Fitting an antibody around a loop tryptophan

A tryptophan sits in a loop of our target, a bacterial protein with a chagasin (proteinase inhibitor I42) domain. Its broad ring belongs to a site that also spans several strands and neighbouring loops, and the binder facing it is an antibody Fv. All structures and binding outcomes here come from computation, and none has been measured.

Target sequence: MGEKFKIALDSNPTTGYQWELSEPLDESIVKLIGSEYISDKPITIGSGGVEVWTFEAVGEGETEISMAYVRSWEKDVEPAQSKTLKVTVKNK

Starting design: VH: EVQLVESGGGLVQPGGSLRLSCAASGFTSIRLEMHWVRQAPGKGLEWVAYINPHVGNTYYADSVKGRFTISADTSKNTAYLQMNSLRAEDTAVYYCARVDIALPYKDKALAYWGQGTLVTVSS VL: DIQMTQSPSSLSASVGDRVTITCRASQSIGNYLAWYQQKPGKAPKLLIYSATTLQSGVPSRFSGSRSGTDFTLTISSLQPEDFATYYCQQDYSGMIYTFGQGTKVEIK

A model of the two together, with the target as the first chain:
Amino acid sequence: MGEKFKIALDSNPTTGYQWELSEPLDESIVKLIGSEYISDKPITIGSGGVEVWTFEAVGEGETEISMAYVRSWEKDVEPAQSKTLKVTVKNK
Amino acid sequence: EVQLVESGGGLVQPGGSLRLSCAASGFTSIRLEMHWVRQAPGKGLEWVAYINPHVGNTYYADSVKGRFTISADTSKNTAYLQMNSLRAEDTAVYYCARVDIALPYKDKALAYWGQGTLVTVSS
Amino acid sequence: DIQMTQSPSSLSASVGDRVTITCRASQSIGNYLAWYQQKPGKAPKLLIYSATTLQSGVPSRFSGSRSGTDFTLTISSLQPEDFATYYCQQDYSGMIYTFGQGTKVEIK
Repeated sequence: MGEKFKIALDSNPTTGYQWELSEPLDESIVKLIGSEYISDKPITIGSGGVEVWTFEAVGEGETEISMAYVRSWEKDVEPAQSKTLKVTVKNK
Repeated sequence: EVQLVESGGGLVQPGGSLRLSCAASGFTSIRLEMHWVRQAPGKGLEWVAYINPHVGNTYYADSVKGRFTISADTSKNTAYLQMNSLRAEDTAVYYCARVDIALPYKDKALAYWGQGTLVTVSS
Repeated sequence: DIQMTQSPSSLSASVGDRVTITCRASQSIGNYLAWYQQKPGKAPKLLIYSATTLQSGVPSRFSGSRSGTDFTLTISSLQPEDFATYYCQQDYSGMIYTFGQGTKVEIK
């Protein structure tokens, strides 16, 4: 409760792809704090890295965080990758 | 809280240049998709330019293509609009606006707006 | 490219009236349409996204609907604070946007 947690996702923005939410969050249970990108080392032309997404548990319950690896302008195209995480927040 | 603040507006002669800034605060994100939208006095909203600094792509309205350049400094959470070869019809309030990354990726509506900065192009 | 034709250009209505504003896209854009409210001297404010979804904090008297390429913003019971200009906007590509020309709503 009030705990922050992070999700690390492989990403290469030089390809035009980035991770985004694919479904709305249940903001009664979790909310998005932010995201950042950490480049792989050594840095070379076309190299990728890791997107780190930070969330905060704000209420009891179970929810899913659904994310897609997309080029956001491709509205009717299936995501290149998808990830769904089950989150359970308990009162202690 | 997310806040956008534009600056750099002013009076300039035709053919002149100005650089606008849009400083973002309250939320750090690699996705700083930013738009510039302008509004001439008494007129409607006109989209001007787009940048995604994470991916590196930019787009411009035909009316400004070749004269305006959008850029960003992600370390400062700031976008810029370099305006060259200014014309009288560029006179407007310039807004920066941003999507909300907490919405699903298909929802690219402009959830955050600054208060605008006035650019007047007059001899 | 994608043209957004908004009507009417202006209207005058009384408090409590039902107000309807329409917007037509020149091509199919799915539900990729947003509605904004702008009061004099202020920045636009997002009301509705994805054609029908209310932005957080927007009163429930506002609603959006779609029929094909025709989109409608409805204010079910007009309030004094709803005096403003309303714009539709397509976000189909997410990168290149087009606004309707606006509808000015005046309160009698």

Antibody residues carry H: for the heavy chain or L: for the light chain, while target residues, such as that tryptophan, Trp73, have no prefix. Numbering runs sequentially along each chain and follows no antibody scheme.

The first trial is H:Tyr105Leu, in CDR-H3. The tyrosine lies against Glu20, Ser22, Ala68 and Val70, and its backbone hydrogen-bonds to that of Leu21. This variant ranks lower than the starting design. Leucine keeps the backbone bond but no longer reaches Ala68, so this patch probably needs the breadth of an aromatic ring.

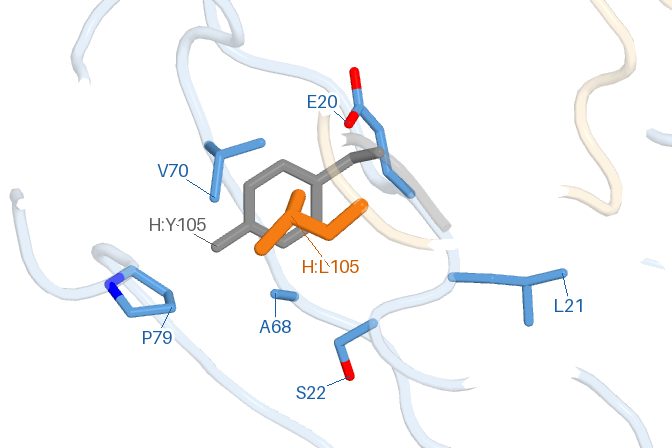
H:Tyr105Leu beside Glu20, Leu21, Ser22, Ala68 and Val70, with the old side chain in gray, the new one in orange and target residues in blue. In every panel, a dashed line is a polar contact in that particular model; the text counts only contacts that most of the models share.

H:Ile101Thr alters another CDR-H3 residue, one that rests on Leu32. The ranking hardly moves, and isoleucine stays. Threonine only grazes Leu32, which suggests that this hydrophobic contact contributes little.

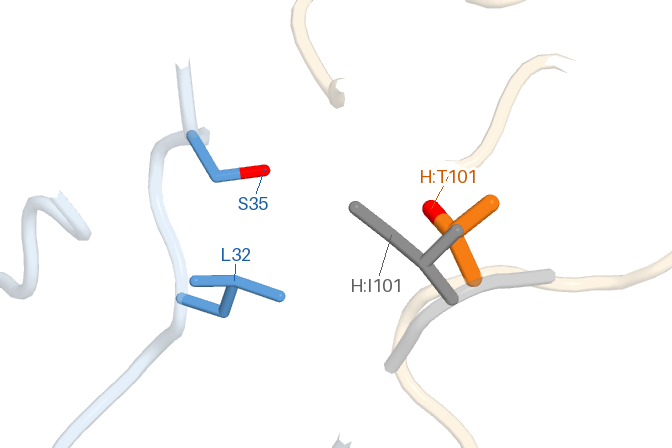
H:Ile101Thr with Leu32 and Ser35.

In CDR-L3, L:Met95Pro replaces a methionine that touches Trp73. It ranks higher and becomes the best design so far. Proline also touches the tryptophan, and the heavy chain gains contacts: H:Tyr50 packs against Trp73 and hydrogen-bonds to it, while H:Glu33 bonds to Gln18. Proline restricts the backbone, so it may hold the loop in a shape that seats Trp73 between the two chains.

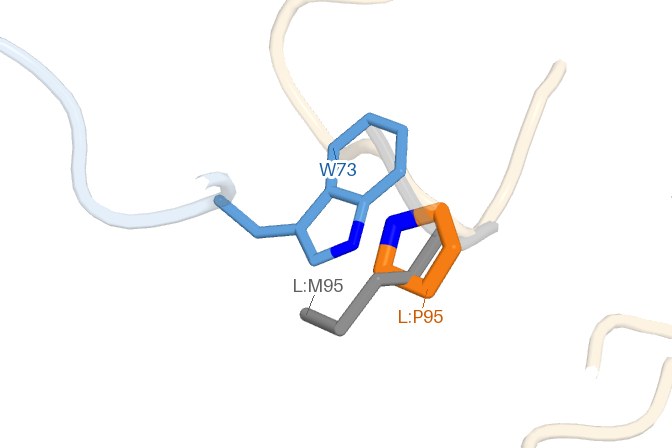
L:Met95Pro next to Trp73.

With that proline in place, the next trial is H:Arg31Lys in CDR-H1, where arginine contacts Gln18 and hydrogen-bonds to the backbone of Trp19. The two versions rank about level, and arginine is retained. Lysine lies against Glu20 and Trp53 instead, apparently an even trade.

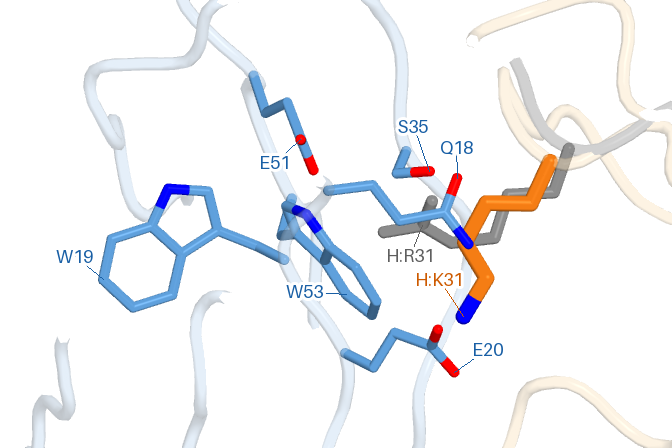
H:Arg31Lys among Gln18, Trp19, Glu20 and Trp53.

H:Tyr105Trp returns to the tyrosine covering Glu20, Ser22, Ala68 and Val70. It ranks neither higher nor lower, so tyrosine remains. Tryptophan preserves the backbone bond to Leu21, gives up Ala68 and extends to Ser72 and Glu74. Together with the leucine result, this suggests that a broad aromatic surface matters more than the Ala68 contact itself.

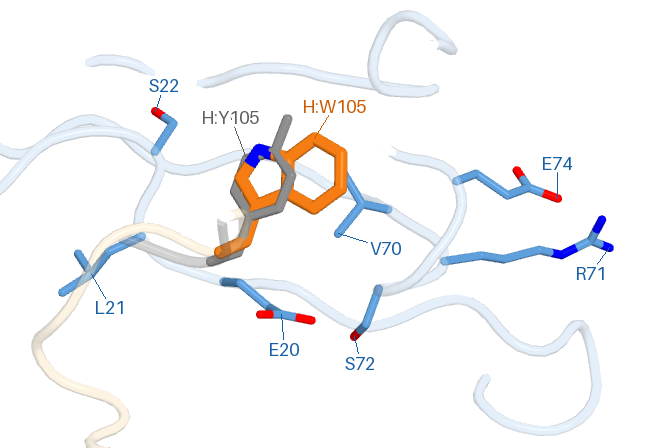
H:Tyr105Trp with Glu20, Leu21, Ser22, Val70, Ser72 and Glu74.

H:Lys108Leu changes a CDR-H3 lysine that forms a salt bridge with Glu20 and leans on Trp73. The design ranks far lower. Leucine touches only Ser72, and several hydrogen bonds elsewhere disappear, including the one from H:Tyr50 to Trp73, although a few new contacts form. A likely cause is that Glu20 has lost its positive partner.

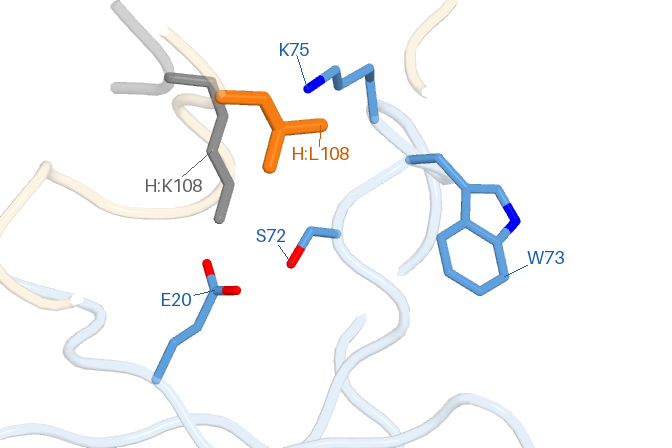
H:Lys108Leu near Glu20, Ser72 and Trp73.

Back in CDR-H1 comes H:Ile30Glu. The isoleucine makes a backbone-to-backbone hydrogen bond with Ser35 and packs along Ser35, Glu36, Tyr37 and Glu51. The ranking is essentially unchanged, and the change is not kept. Glutamate touches only Glu36, bringing like charges together, and H:Ser29 loses its bond to Ser35. These contacts do not explain why it costs so little.

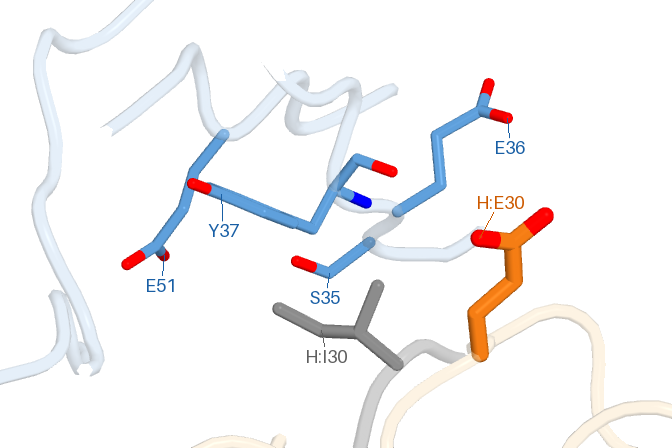
H:Ile30Glu alongside Ser35, Glu36, Tyr37 and Glu51.

L:Tyr97Leu swaps a CDR-L3 tyrosine that sits against Trp73. The result ranks higher, making this the best design so far, with L:Pro95 and L:Leu97 both carried forward. Leucine still touches Trp73, now joined by H:Val99 and L:Asp91, and H:Lys108 adds a hydrogen bond to Ser72. The smaller side chain probably lets the tryptophan settle further into the pocket.

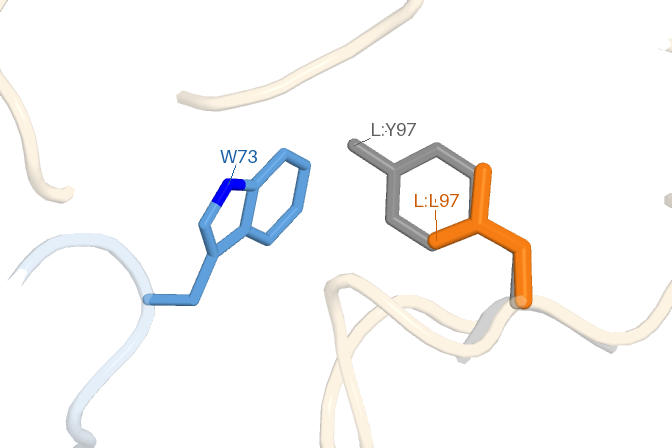
L:Tyr97Leu next to Trp73.

Next, L:Pro95Thr replaces the proline lining that pocket beside Trp73. Threonine ranks lower. It merely brushes Ser72, and both H:His35 and H:Tyr50 lose contact with Trp73. The effect reaches across to the heavy chain, consistent with proline shaping the pocket as a whole.

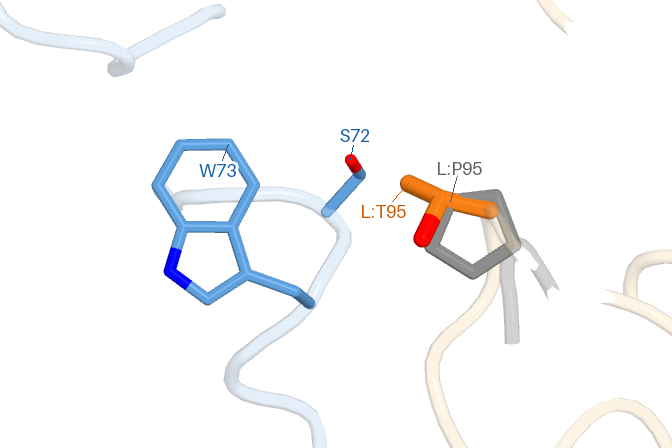
L:Pro95Thr with Ser72 and Trp73.

L:Tyr32Pro is a change in CDR-L1, where the tyrosine rests on Lys75 and hydrogen-bonds to Asp76. It ranks lower than the best design so far. Proline still meets Lys75 but has no hydroxyl to offer Asp76, and again H:His35 and H:Tyr50 part from Trp73. The tyrosine may help position the target loop that carries the tryptophan.

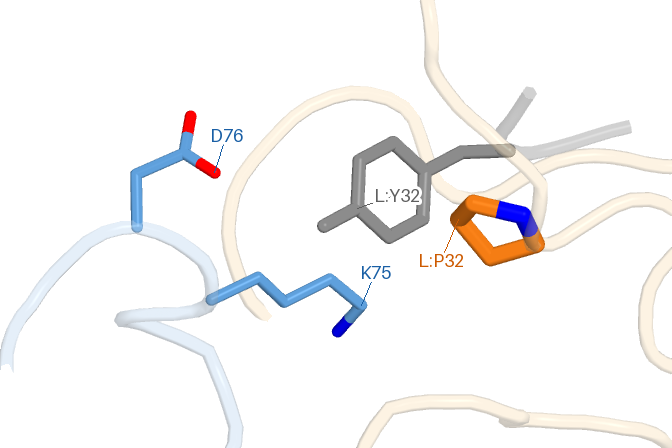
L:Tyr32Pro beside Lys75 and Asp76.

H:Val99Met lengthens a CDR-H3 side chain that touches Trp73. This design ranks lower. Methionine finds no consistent contact with the target, and L:Leu97 also loses the tryptophan, though the backbone of L:Tyr92 gains a bond to Lys75. Compact valine seems to fit this part of the pocket better than a long, flexible chain.

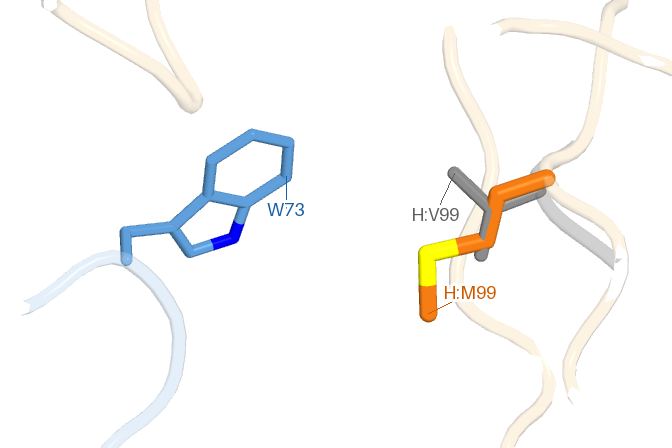
H:Val99Met near Trp73.

Further along CDR-H3, H:Pro104Ala replaces a proline lying over Ser22, Glu23 and Pro24. Alanine ranks lower. It touches the same three residues, so the contacts offer no clear explanation. One possibility is that proline steadies the backbone next to the bond between H:Tyr105 and Leu21.

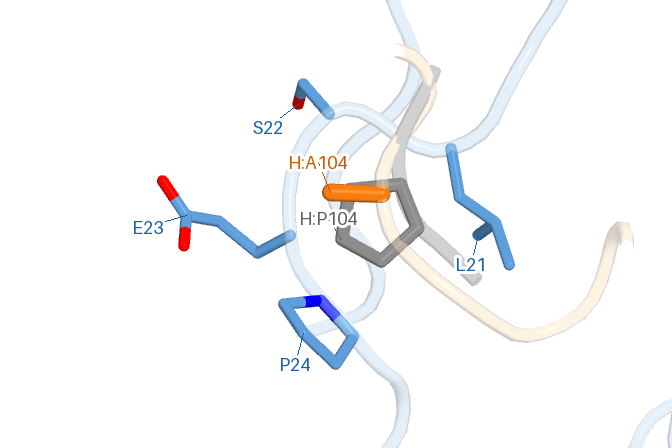
H:Pro104Ala with Leu21, Ser22, Glu23 and Pro24.

L:Pro95Leu puts a branched hydrophobic residue where proline meets Trp73. The design ranks far lower. Leucine does touch the tryptophan, but H:His35 and H:Tyr50 no longer do. Since methionine, threonine and leucine all trail proline, its compact ring and constrained backbone probably count for more than hydrophobic contact alone.

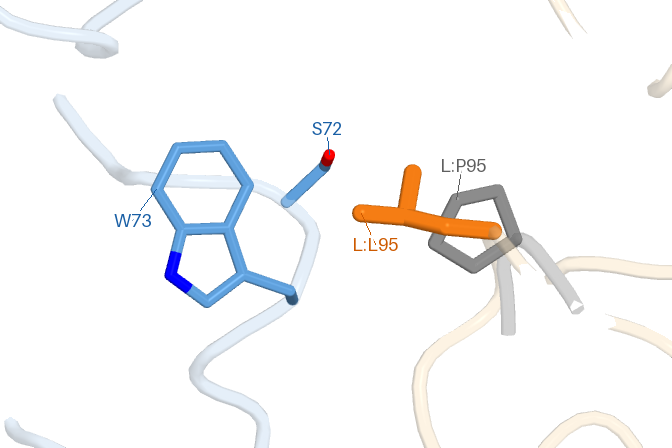
L:Pro95Leu with Ser72 and Trp73.

H:Lys108Asn changes the lysine that now pairs with Glu20, bonds to Ser72 and packs against Trp73. Asparagine ranks far lower. It makes only a glancing contact with Lys75, and the H:His35 contact and H:Tyr50 hydrogen bond to Trp73 are gone. A short, neutral polar group apparently cannot stand in for lysine's reach and charge.

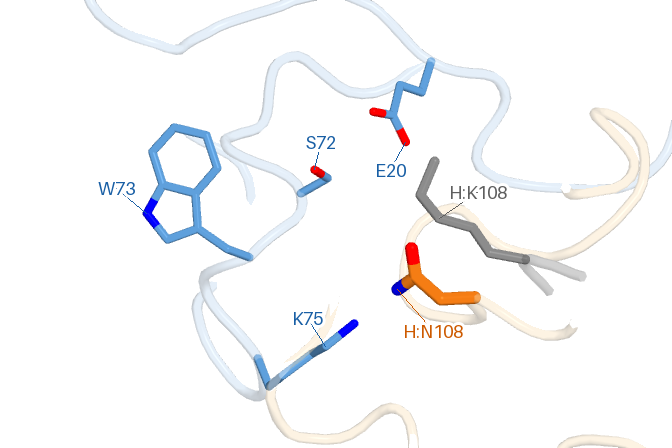
H:Lys108Asn among Glu20, Ser72, Trp73 and Lys75.

H:Lys108Arg offers a different positive side chain in place of the lysine linking Glu20, Ser72 and Trp73. It ranks lower, though by less than the neutral replacements. Arginine keeps the salt bridge but loses Ser72 and Trp73, and H:His35 and H:Tyr50 also let go of the tryptophan. Charge seems to supply part of what this position needs, with lysine's slimmer tip providing the fit.

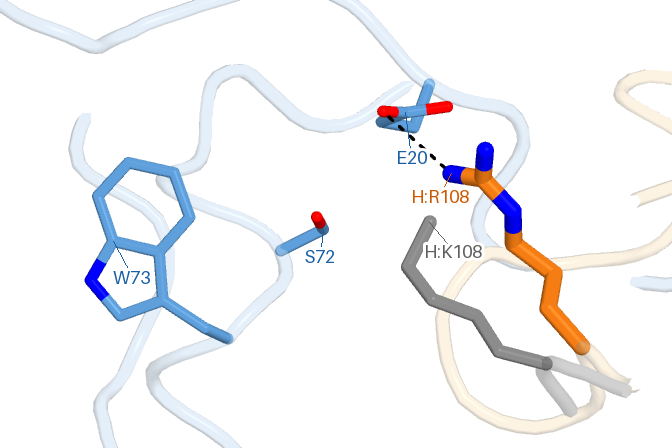
H:Lys108Arg with Glu20, Ser72 and Trp73.

The best design overall carries two changes, L:Met95Pro and L:Tyr97Leu. It ranks far higher than the starting design, and its interface is predicted with moderate confidence.

Final design: VH: EVQLVESGGGLVQPGGSLRLSCAASGFTSIRLEMHWVRQAPGKGLEWVAYINPHVGNTYYADSVKGRFTISADTSKNTAYLQMNSLRAEDTAVYYCARVDIALPYKDKALAYWGQGTLVTVSS VL: DIQMTQSPSSLSASVGDRVTITCRASQSIGNYLAWYQQKPGKAPKLLIYSATTLQSGVPSRFSGSRSGTDFTLTISSLQPEDFATYYCQQDYSGPILTFGQGTKVEIK

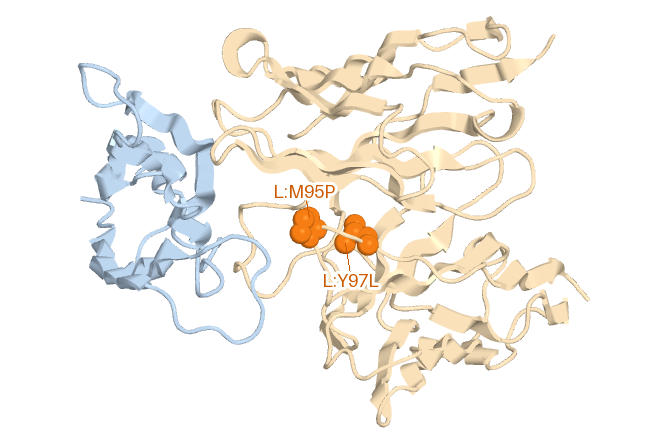
The whole final complex, with the target in pale blue, the binder in pale orange and the side chains that differ from the start as orange spheres.

Above all, the predictions favor a close-fitting pocket for Trp73, built from both chains. They prefer proline at L:95, leucine over tyrosine at L:97 and valine over methionine at H:99, with H:His35, H:Tyr50 and L:Asp91 also meeting the tryptophan. Beside the pocket, they favor lysine at H:108 to connect Glu20, Ser72 and Trp73, and tyrosine at L:32 for Lys75 and Asp76.

Around Leu21, the predicted preference is for a large aromatic residue at H:105, with its backbone bond intact, and proline at H:104. H:30, H:31 and H:101 each tolerate the one substitution tried. The changes to avoid, by these predictions, are those that remove the positive charge facing Glu20, give up either proline or pull H:Tyr50 away from Trp73.